Biochemist: The target is HisH, a subunit of bacterial imidazole glycerol phosphate synthase.

Target sequence: MIAIVDYDIGNVGSVLNMLRKVGAQAQITRDPDTLRAADKLVLPGVGAFDEAVANLRRFGLWELLDELVLQARKPILGVCLGAQLMTRSSEEGSQPGFGWLDARIQRFRSTSETPLRVPHMGWNLVTPTRPDIGIFQDVPTPMRFYFVHSYHMVTDDPALALATTPYGQPFVSVLGRDNILAMQYHPEKSHKYGLQIYRNFAERFPSC

Starting nanobody, numbered sequentially along the chain: EVQLVESGGGLVQAGGSLRLSCVASGIIIRLNTMAWYRQPPGNERDWVATIVNGLTIYADSVKGRFTVSRDNAKNTLYLQMNSLEPEDTATYYCWDPTNKIWGQGTLVTVSS

Structural biologist: All the structures and binding outcomes here are computational predictions, and none has been measured.

Biochemist: The first trial is L55I, in CDR2. The binder's Leu55 rests against the target's Thr155, Asp156 and Pro158. What do you predict for target engagement?

Structural biologist: Much weaker predicted engagement, with no reliable bound pose. Isoleucine is similarly hydrophobic but branches closer to the backbone, which may fit poorly here. The starting sequence remains the working design.

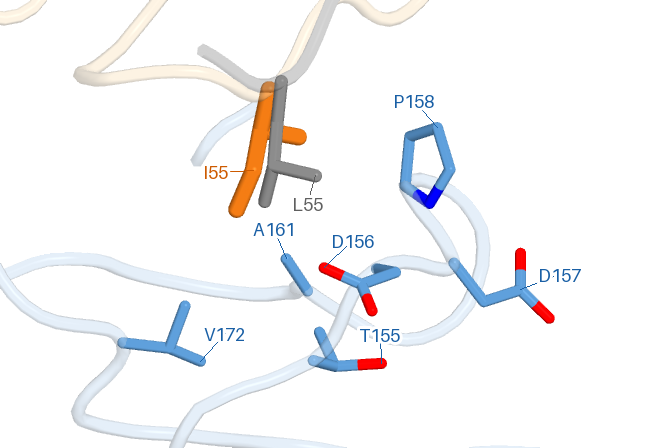
L55I near target Thr155, Asp156 and Pro158, with the old side chain gray, the new one orange and target residues blue. Here and below, any dashes link polar atoms that lie close in one sampled model; a bond that most other predictions lack is treated as absent in the text.

Biochemist: In CDR3, Lys100 touches the target's Pro142. What happens to binding with K100Y?

Structural biologist: Predicted binding increases, and K100Y enters the working design. Tyrosine touches the same proline. Aromatic rings often sit well against proline, but an unchanged partner leaves the cause of the gain uncertain.

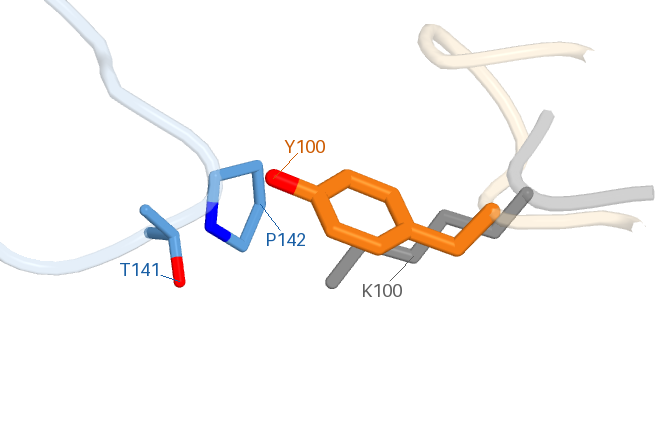
K100Y beside target Thr141 and Pro142.

Biochemist: Next is N53G+Y100A. In CDR2, Asn53 hydrogen-bonds to the backbone of target Pro170, while the binder's Tyr100 meets target Pro142. Does stickiness change?

Structural biologist: Yes, the binder is predicted to be far less sticky. Its Gly53 only grazes Pro170, its Ala100 has no stable contact, and its Leu55 loses target Pro158. Removing the hydrogen bond could be costly, but this trial cannot separate the mutations. Neither is kept.

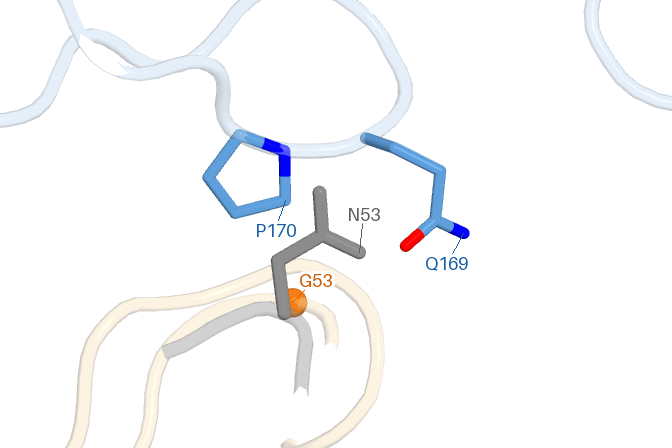
N53G beside target Gln169 and Pro170.

Biochemist: Ile57 in CDR2 lies against target Thr129 and Pro158. Is I57L a help, a hindrance or neither?

Structural biologist: Neither, really, in the prediction. Leucine keeps both partners, and the binder's Thr33 gains contact with target Thr127. The two equally sized side chains seem to do the same job, and Ile57 stays.

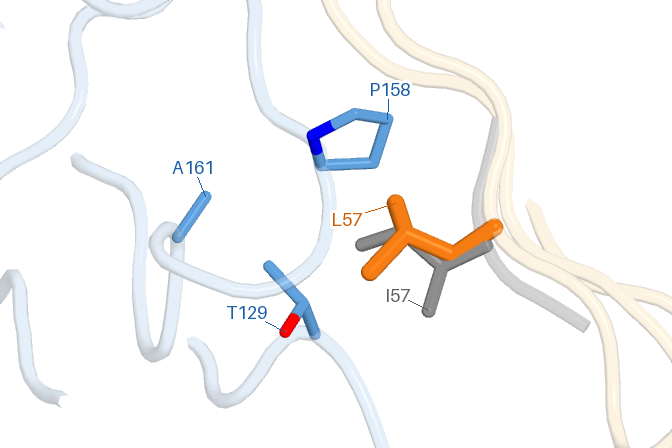
I57L with target Thr129, Pro158 and Ala161.

Biochemist: Y100R replaces the binder's ring against target Pro142 with a long, charged side chain. Does that affect recognition?

Structural biologist: No, predicted recognition is essentially unaffected, although arginine makes no lasting target contact. That argues against ring packing as the whole explanation for tyrosine's advantage over lysine. The working design keeps Tyr100.

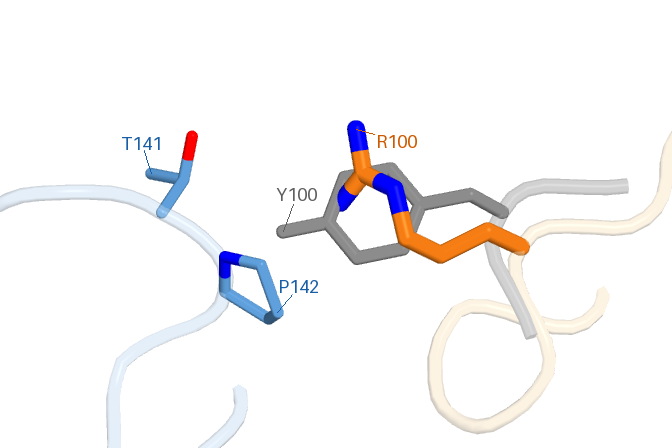
Y100R near target Thr141 and Pro142.

Biochemist: Val52 in CDR2 contacts target Thr164 and Pro170. Predict the consequence of V52F for engagement.

Structural biologist: Stronger engagement is expected, so V52F is carried forward. The ring meets target Thr129, Ala161 and Thr164, while the binder's Leu55 loses target Pro158. Phenylalanine probably spans more of this surface, where alanine and threonine offer methyl groups for nonpolar packing.

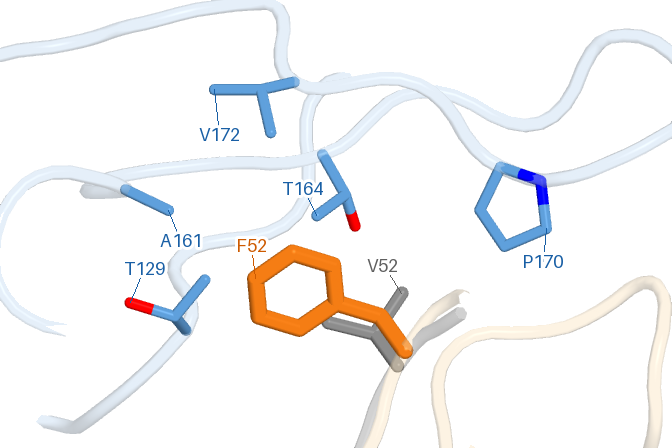
V52F among target Thr129, Ala161, Thr164, Pro170 and Val172.

Biochemist: That leaves the binder's Leu55 against target Asp156. If L55M goes in, what happens to binding?

Structural biologist: Computed binding stays put. Methionine reaches target Thr155 and Pro158 as well as Asp156. Its flexible, unbranched chain appears to fit, but the wider contact brings no clear benefit, so the working design is unchanged.

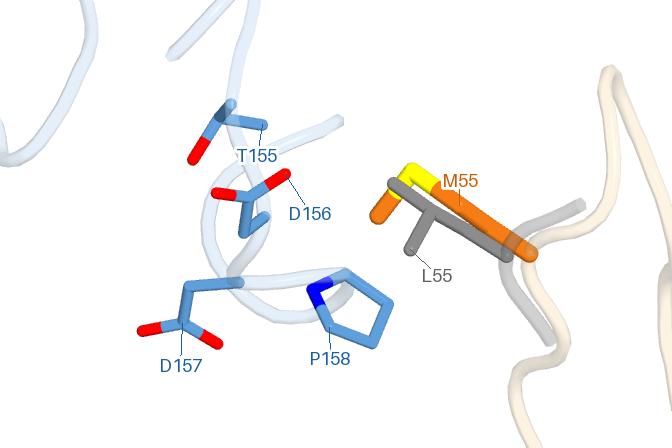
L55M alongside target Thr155, Asp156, Asp157 and Pro158.

Biochemist: Now R30M+Y100V. Arg30 in CDR1 only brushes target Thr114, Gln169 and Pro170, and the binder's Tyr100 sits on target Pro142. Is this variant more or less sticky?

Structural biologist: About equally sticky, by prediction. Methionine skims Gln169 and Pro170, and valine has no persistent partner. Both positions may be peripheral, although opposing effects could also cancel. The pair is not adopted.

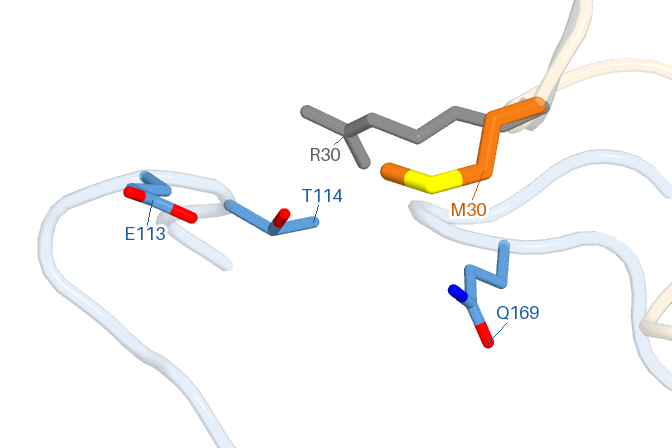
R30M near target Glu113, Thr114 and Gln169.

Biochemist: What is your verdict on Y100F, which takes the hydroxyl off the binder's ring beside target Pro142?

Structural biologist: Neither a help nor a hindrance to predicted binding. Phenylalanine still lies against the proline, suggesting that the hydroxyl contributes little. Tyrosine remains in place.

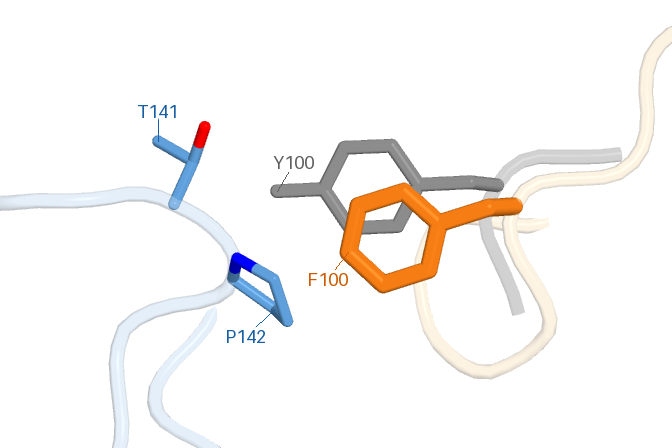
Y100F beside target Thr141 and Pro142.

Biochemist: N53Y replaces the binder's asparagine that hydrogen-bonds to the backbone of target Pro170. Does it alter recognition?

Structural biologist: Yes, predicted recognition is severely compromised. Tyrosine leans on target Gln169 and the binder's Leu55 regains target Pro158, but the hydrogen bond is gone. Added packing apparently cannot replace a short, well-placed polar group, so Asn53 stays.

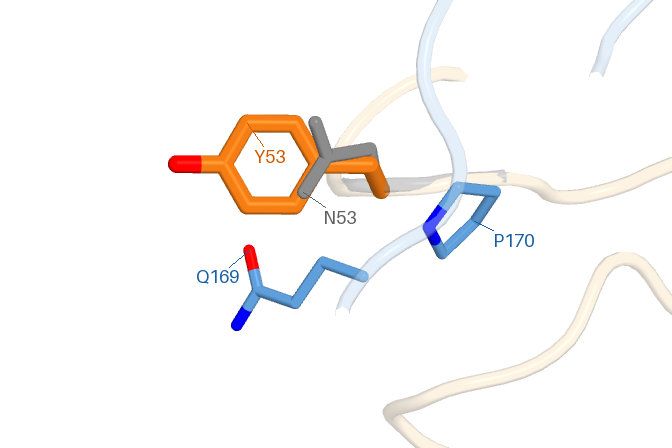
N53Y with target Gln169 and Pro170.

Biochemist: Consider F52S+T98E. The binder's Phe52 covers target Thr129, Ala161 and Thr164, while Thr98 in CDR3 lightly touches target Leu125 and Thr127. What follows for engagement?

Structural biologist: It is predicted to be far weaker, and no dependable pose emerges. Serine may leave the ring's space empty, or glutamate may bring a charge that is hard to accommodate. The effects cannot be told apart, and both mutations are dropped.

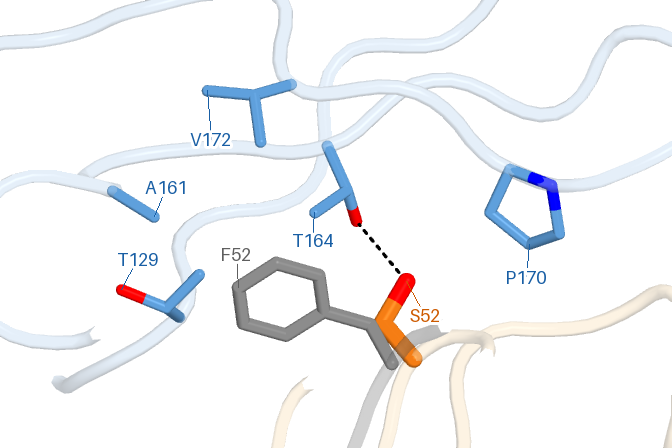
F52S with target Thr129, Ala161, Thr164, Pro170 and Val172.

Biochemist: With N53I, a branched hydrocarbon replaces the binder's amide that bonds to the backbone of target Pro170. What happens to binding?

Structural biologist: Modelled binding decreases sharply. Isoleucine contacts target Pro170 and Phe171, and the binder's Leu55 recovers target Pro158, but this side chain cannot hydrogen-bond. Every replacement tried here loses that bond, which points to it as the important feature. Asparagine is retained.

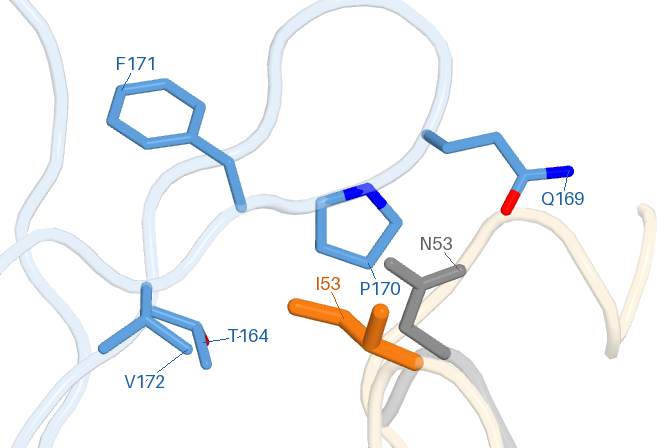
N53I near target Gln169, Pro170 and Phe171.

Biochemist: Next is L55M+P97A. The binder's Leu55 touches target Asp156, and Pro97 in CDR3 rests on target Thr127. Does stickiness change?

Structural biologist: Yes, the binder is predicted to become stickier, and both mutations join the working design. Methionine spans target Thr155, Asp156 and Pro158, while alanine hardly reaches Thr127. Elsewhere, the binder's Thr33, Phe52 and Thr98 gain contacts with the target's Thr127, Pro170 and Pro166, respectively.

Since L55M alone makes little difference, removing the rigid proline may let the surrounding residues settle closer. P97A is not tried alone, though, so the gain may need both.

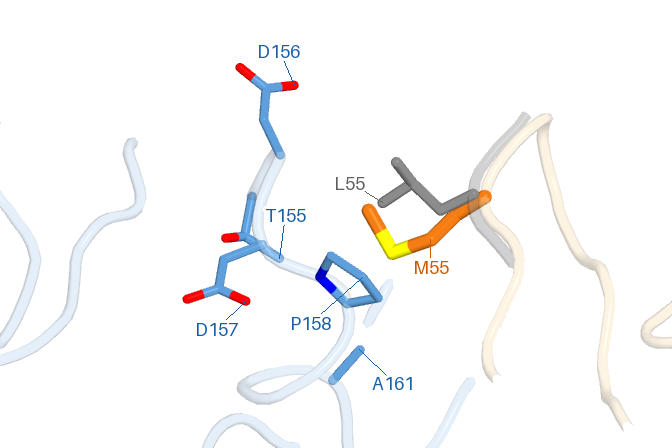
L55M with target Thr155, Asp156, Pro158 and Ala161.

Biochemist: Leu31 in CDR1 lies against target Gly168 and Gln169. Thr50 in CDR2 presses against target Thr129 and hydrogen-bonds to its backbone. Is L31V+T50S a help, a hindrance or neither?

Structural biologist: A hindrance to predicted binding, so neither is kept. Valine contacts target Pro170 instead, and serine preserves the hydrogen bond without the packing. The binder's Phe52 trades target Pro170 and Val172 for Pro158, its Asn53 loses target Gln169, and its Ile57 gains target Arg130. Shortening either side chain could be behind this altered fit.

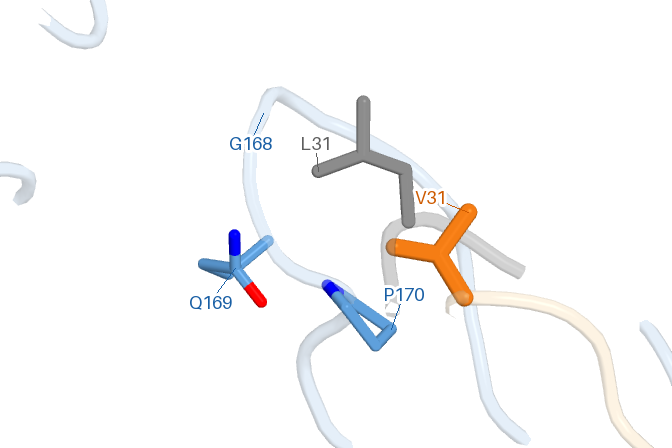
L31V beside target Gly168, Gln169 and Pro170.

Biochemist: The binder's Ile57 still meets target Thr129 and Pro158. Does I57F affect recognition?

Structural biologist: Yes, recognition is heavily compromised in the prediction. The new ring keeps both partners and adds target Ala161, and the binder's Asn53 gains packing against target Pro170. However, the binder's Phe52 loses target Thr129. The two rings may compete for one patch, a problem the smaller leucine would avoid. Ile57 stays.

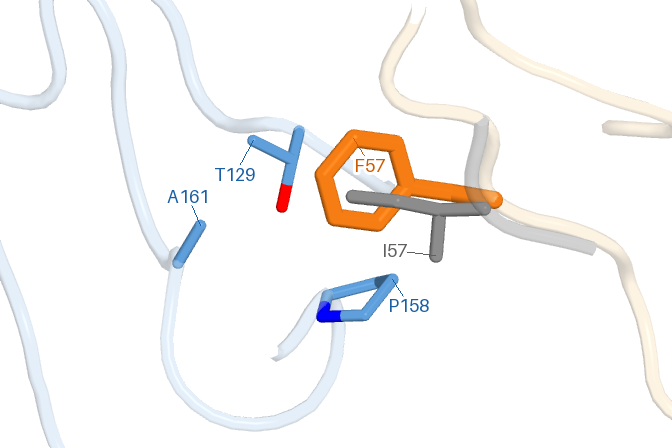
I57F among target Thr129, Pro158 and Ala161.

Biochemist: The binder's Phe52 now contacts target Thr129, Ala161, Thr164, Pro170 and Val172. What do you predict for engagement with F52L?

Structural biologist: Much weaker engagement is expected. Leucine holds only Thr164 and Pro170 of that patch. The binder's Thr33 also loses target Thr127, and its Asn53 loses target Gln169. Like the original valine, leucine seems to lack the ring's reach, so phenylalanine remains.

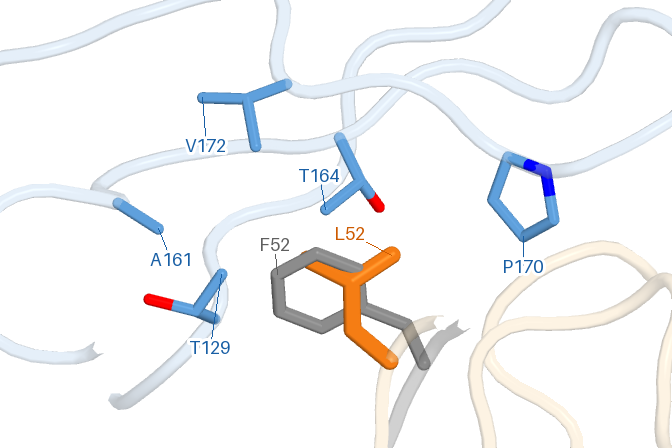
F52L among target Thr129, Ala161, Thr164, Pro170 and Val172.

Biochemist: Suppose L31I is introduced, where the binder's leucine meets target Gly168 and Gln169. What happens to binding?

Structural biologist: Predicted binding falls steeply, and Leu31 is retained. Isoleucine shifts onto target Pro170, as valine does. Again the binder's Phe52 exchanges target Pro170 and Val172 for Pro158, its Asn53 loses target Gln169, and its Ile57 picks up target Arg130. This time the binder's Thr50 is intact, suggesting that branching near the backbone at position 31 is enough to disturb the interface.

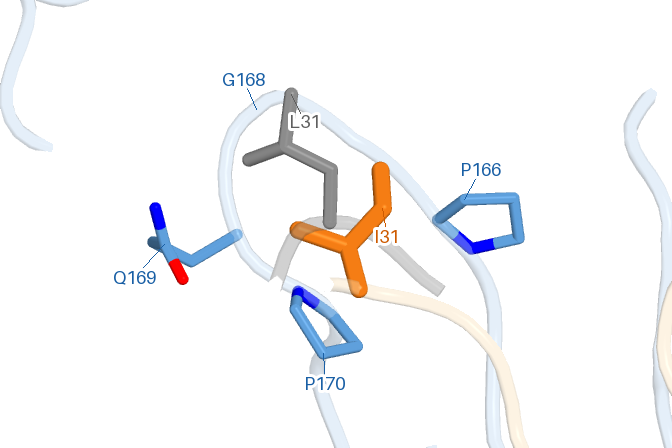
L31I near target Pro166, Gly168, Gln169 and Pro170.

Biochemist: F52K puts lysine in place of the binder's ring against target Thr129, Ala161, Thr164, Pro170 and Val172. Is that variant more or less sticky?

Structural biologist: Far less sticky, according to the prediction, with no trustworthy pose from which to read contacts. Lysine probably gives up the broad packing while bringing a charge into a patch with no acidic partner. The mutation is not kept.

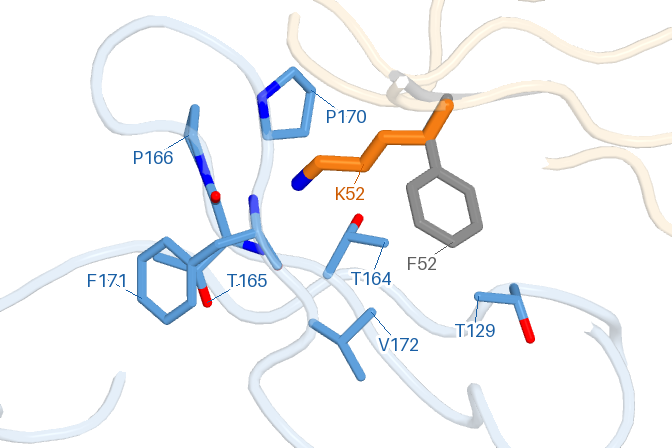
F52K laid onto the working design's pose, near target Thr129, Thr164, Pro170 and Val172.

Biochemist: Which design comes out best overall?

Structural biologist: The one carrying V52F+L55M+P97A+K100Y. Its predicted binding is far better than the starting nanobody's, and its interface is modelled with confidence.

Final sequence: EVQLVESGGGLVQAGGSLRLSCVASGIIIRLNTMAWYRQPPGNERDWVATIFNGMTIYADSVKGRFTVSRDNAKNTLYLQMNSLEPEDTATYYCWDATNYIWGQGTLVTVSS

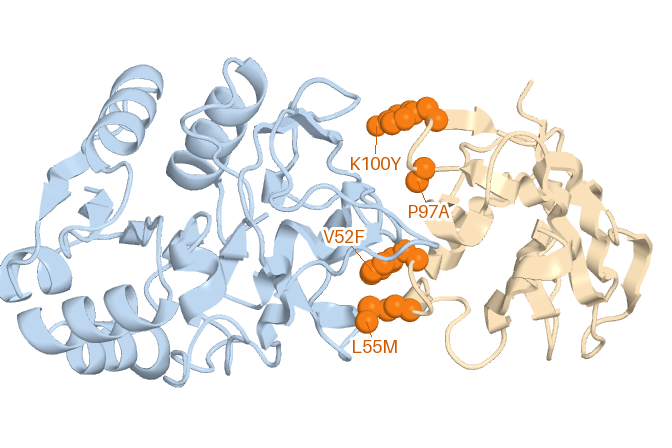
The whole final complex, with the target pale blue, the binder pale orange and side chains that differ from the start as orange spheres.

Biochemist: What does this target want from a binder?

Structural biologist: The predictions favor a closely fitted center. On the binder, that means phenylalanine at 52 to span target Thr129, Ala161, Thr164, Pro170 and Val172, asparagine at 53 to hydrogen-bond to the Pro170 backbone, and leucine at 31 against target Gly168 and Gln169.

Around that center, they favor a medium aliphatic side chain at 57 and methionine at 55 paired with alanine at 97. Position 100 is more permissive, with phenylalanine or arginine doing about as well as tyrosine, and lysine less well. The binder also retains hydrogen bonds from Thr33 to target Thr164 and from Thr50 to the backbone of target Thr129, plus framework Trp47 against target Arg130 and Pro131, though no trial isolates their contributions.

The predictions disfavor isoleucine at 31 or 55, a smaller or charged residue at 52, a second ring at 57, and trading the hydrogen bond at 53 for packing. On this surface, side-chain shape appears to matter more than simply adding hydrophobic contact.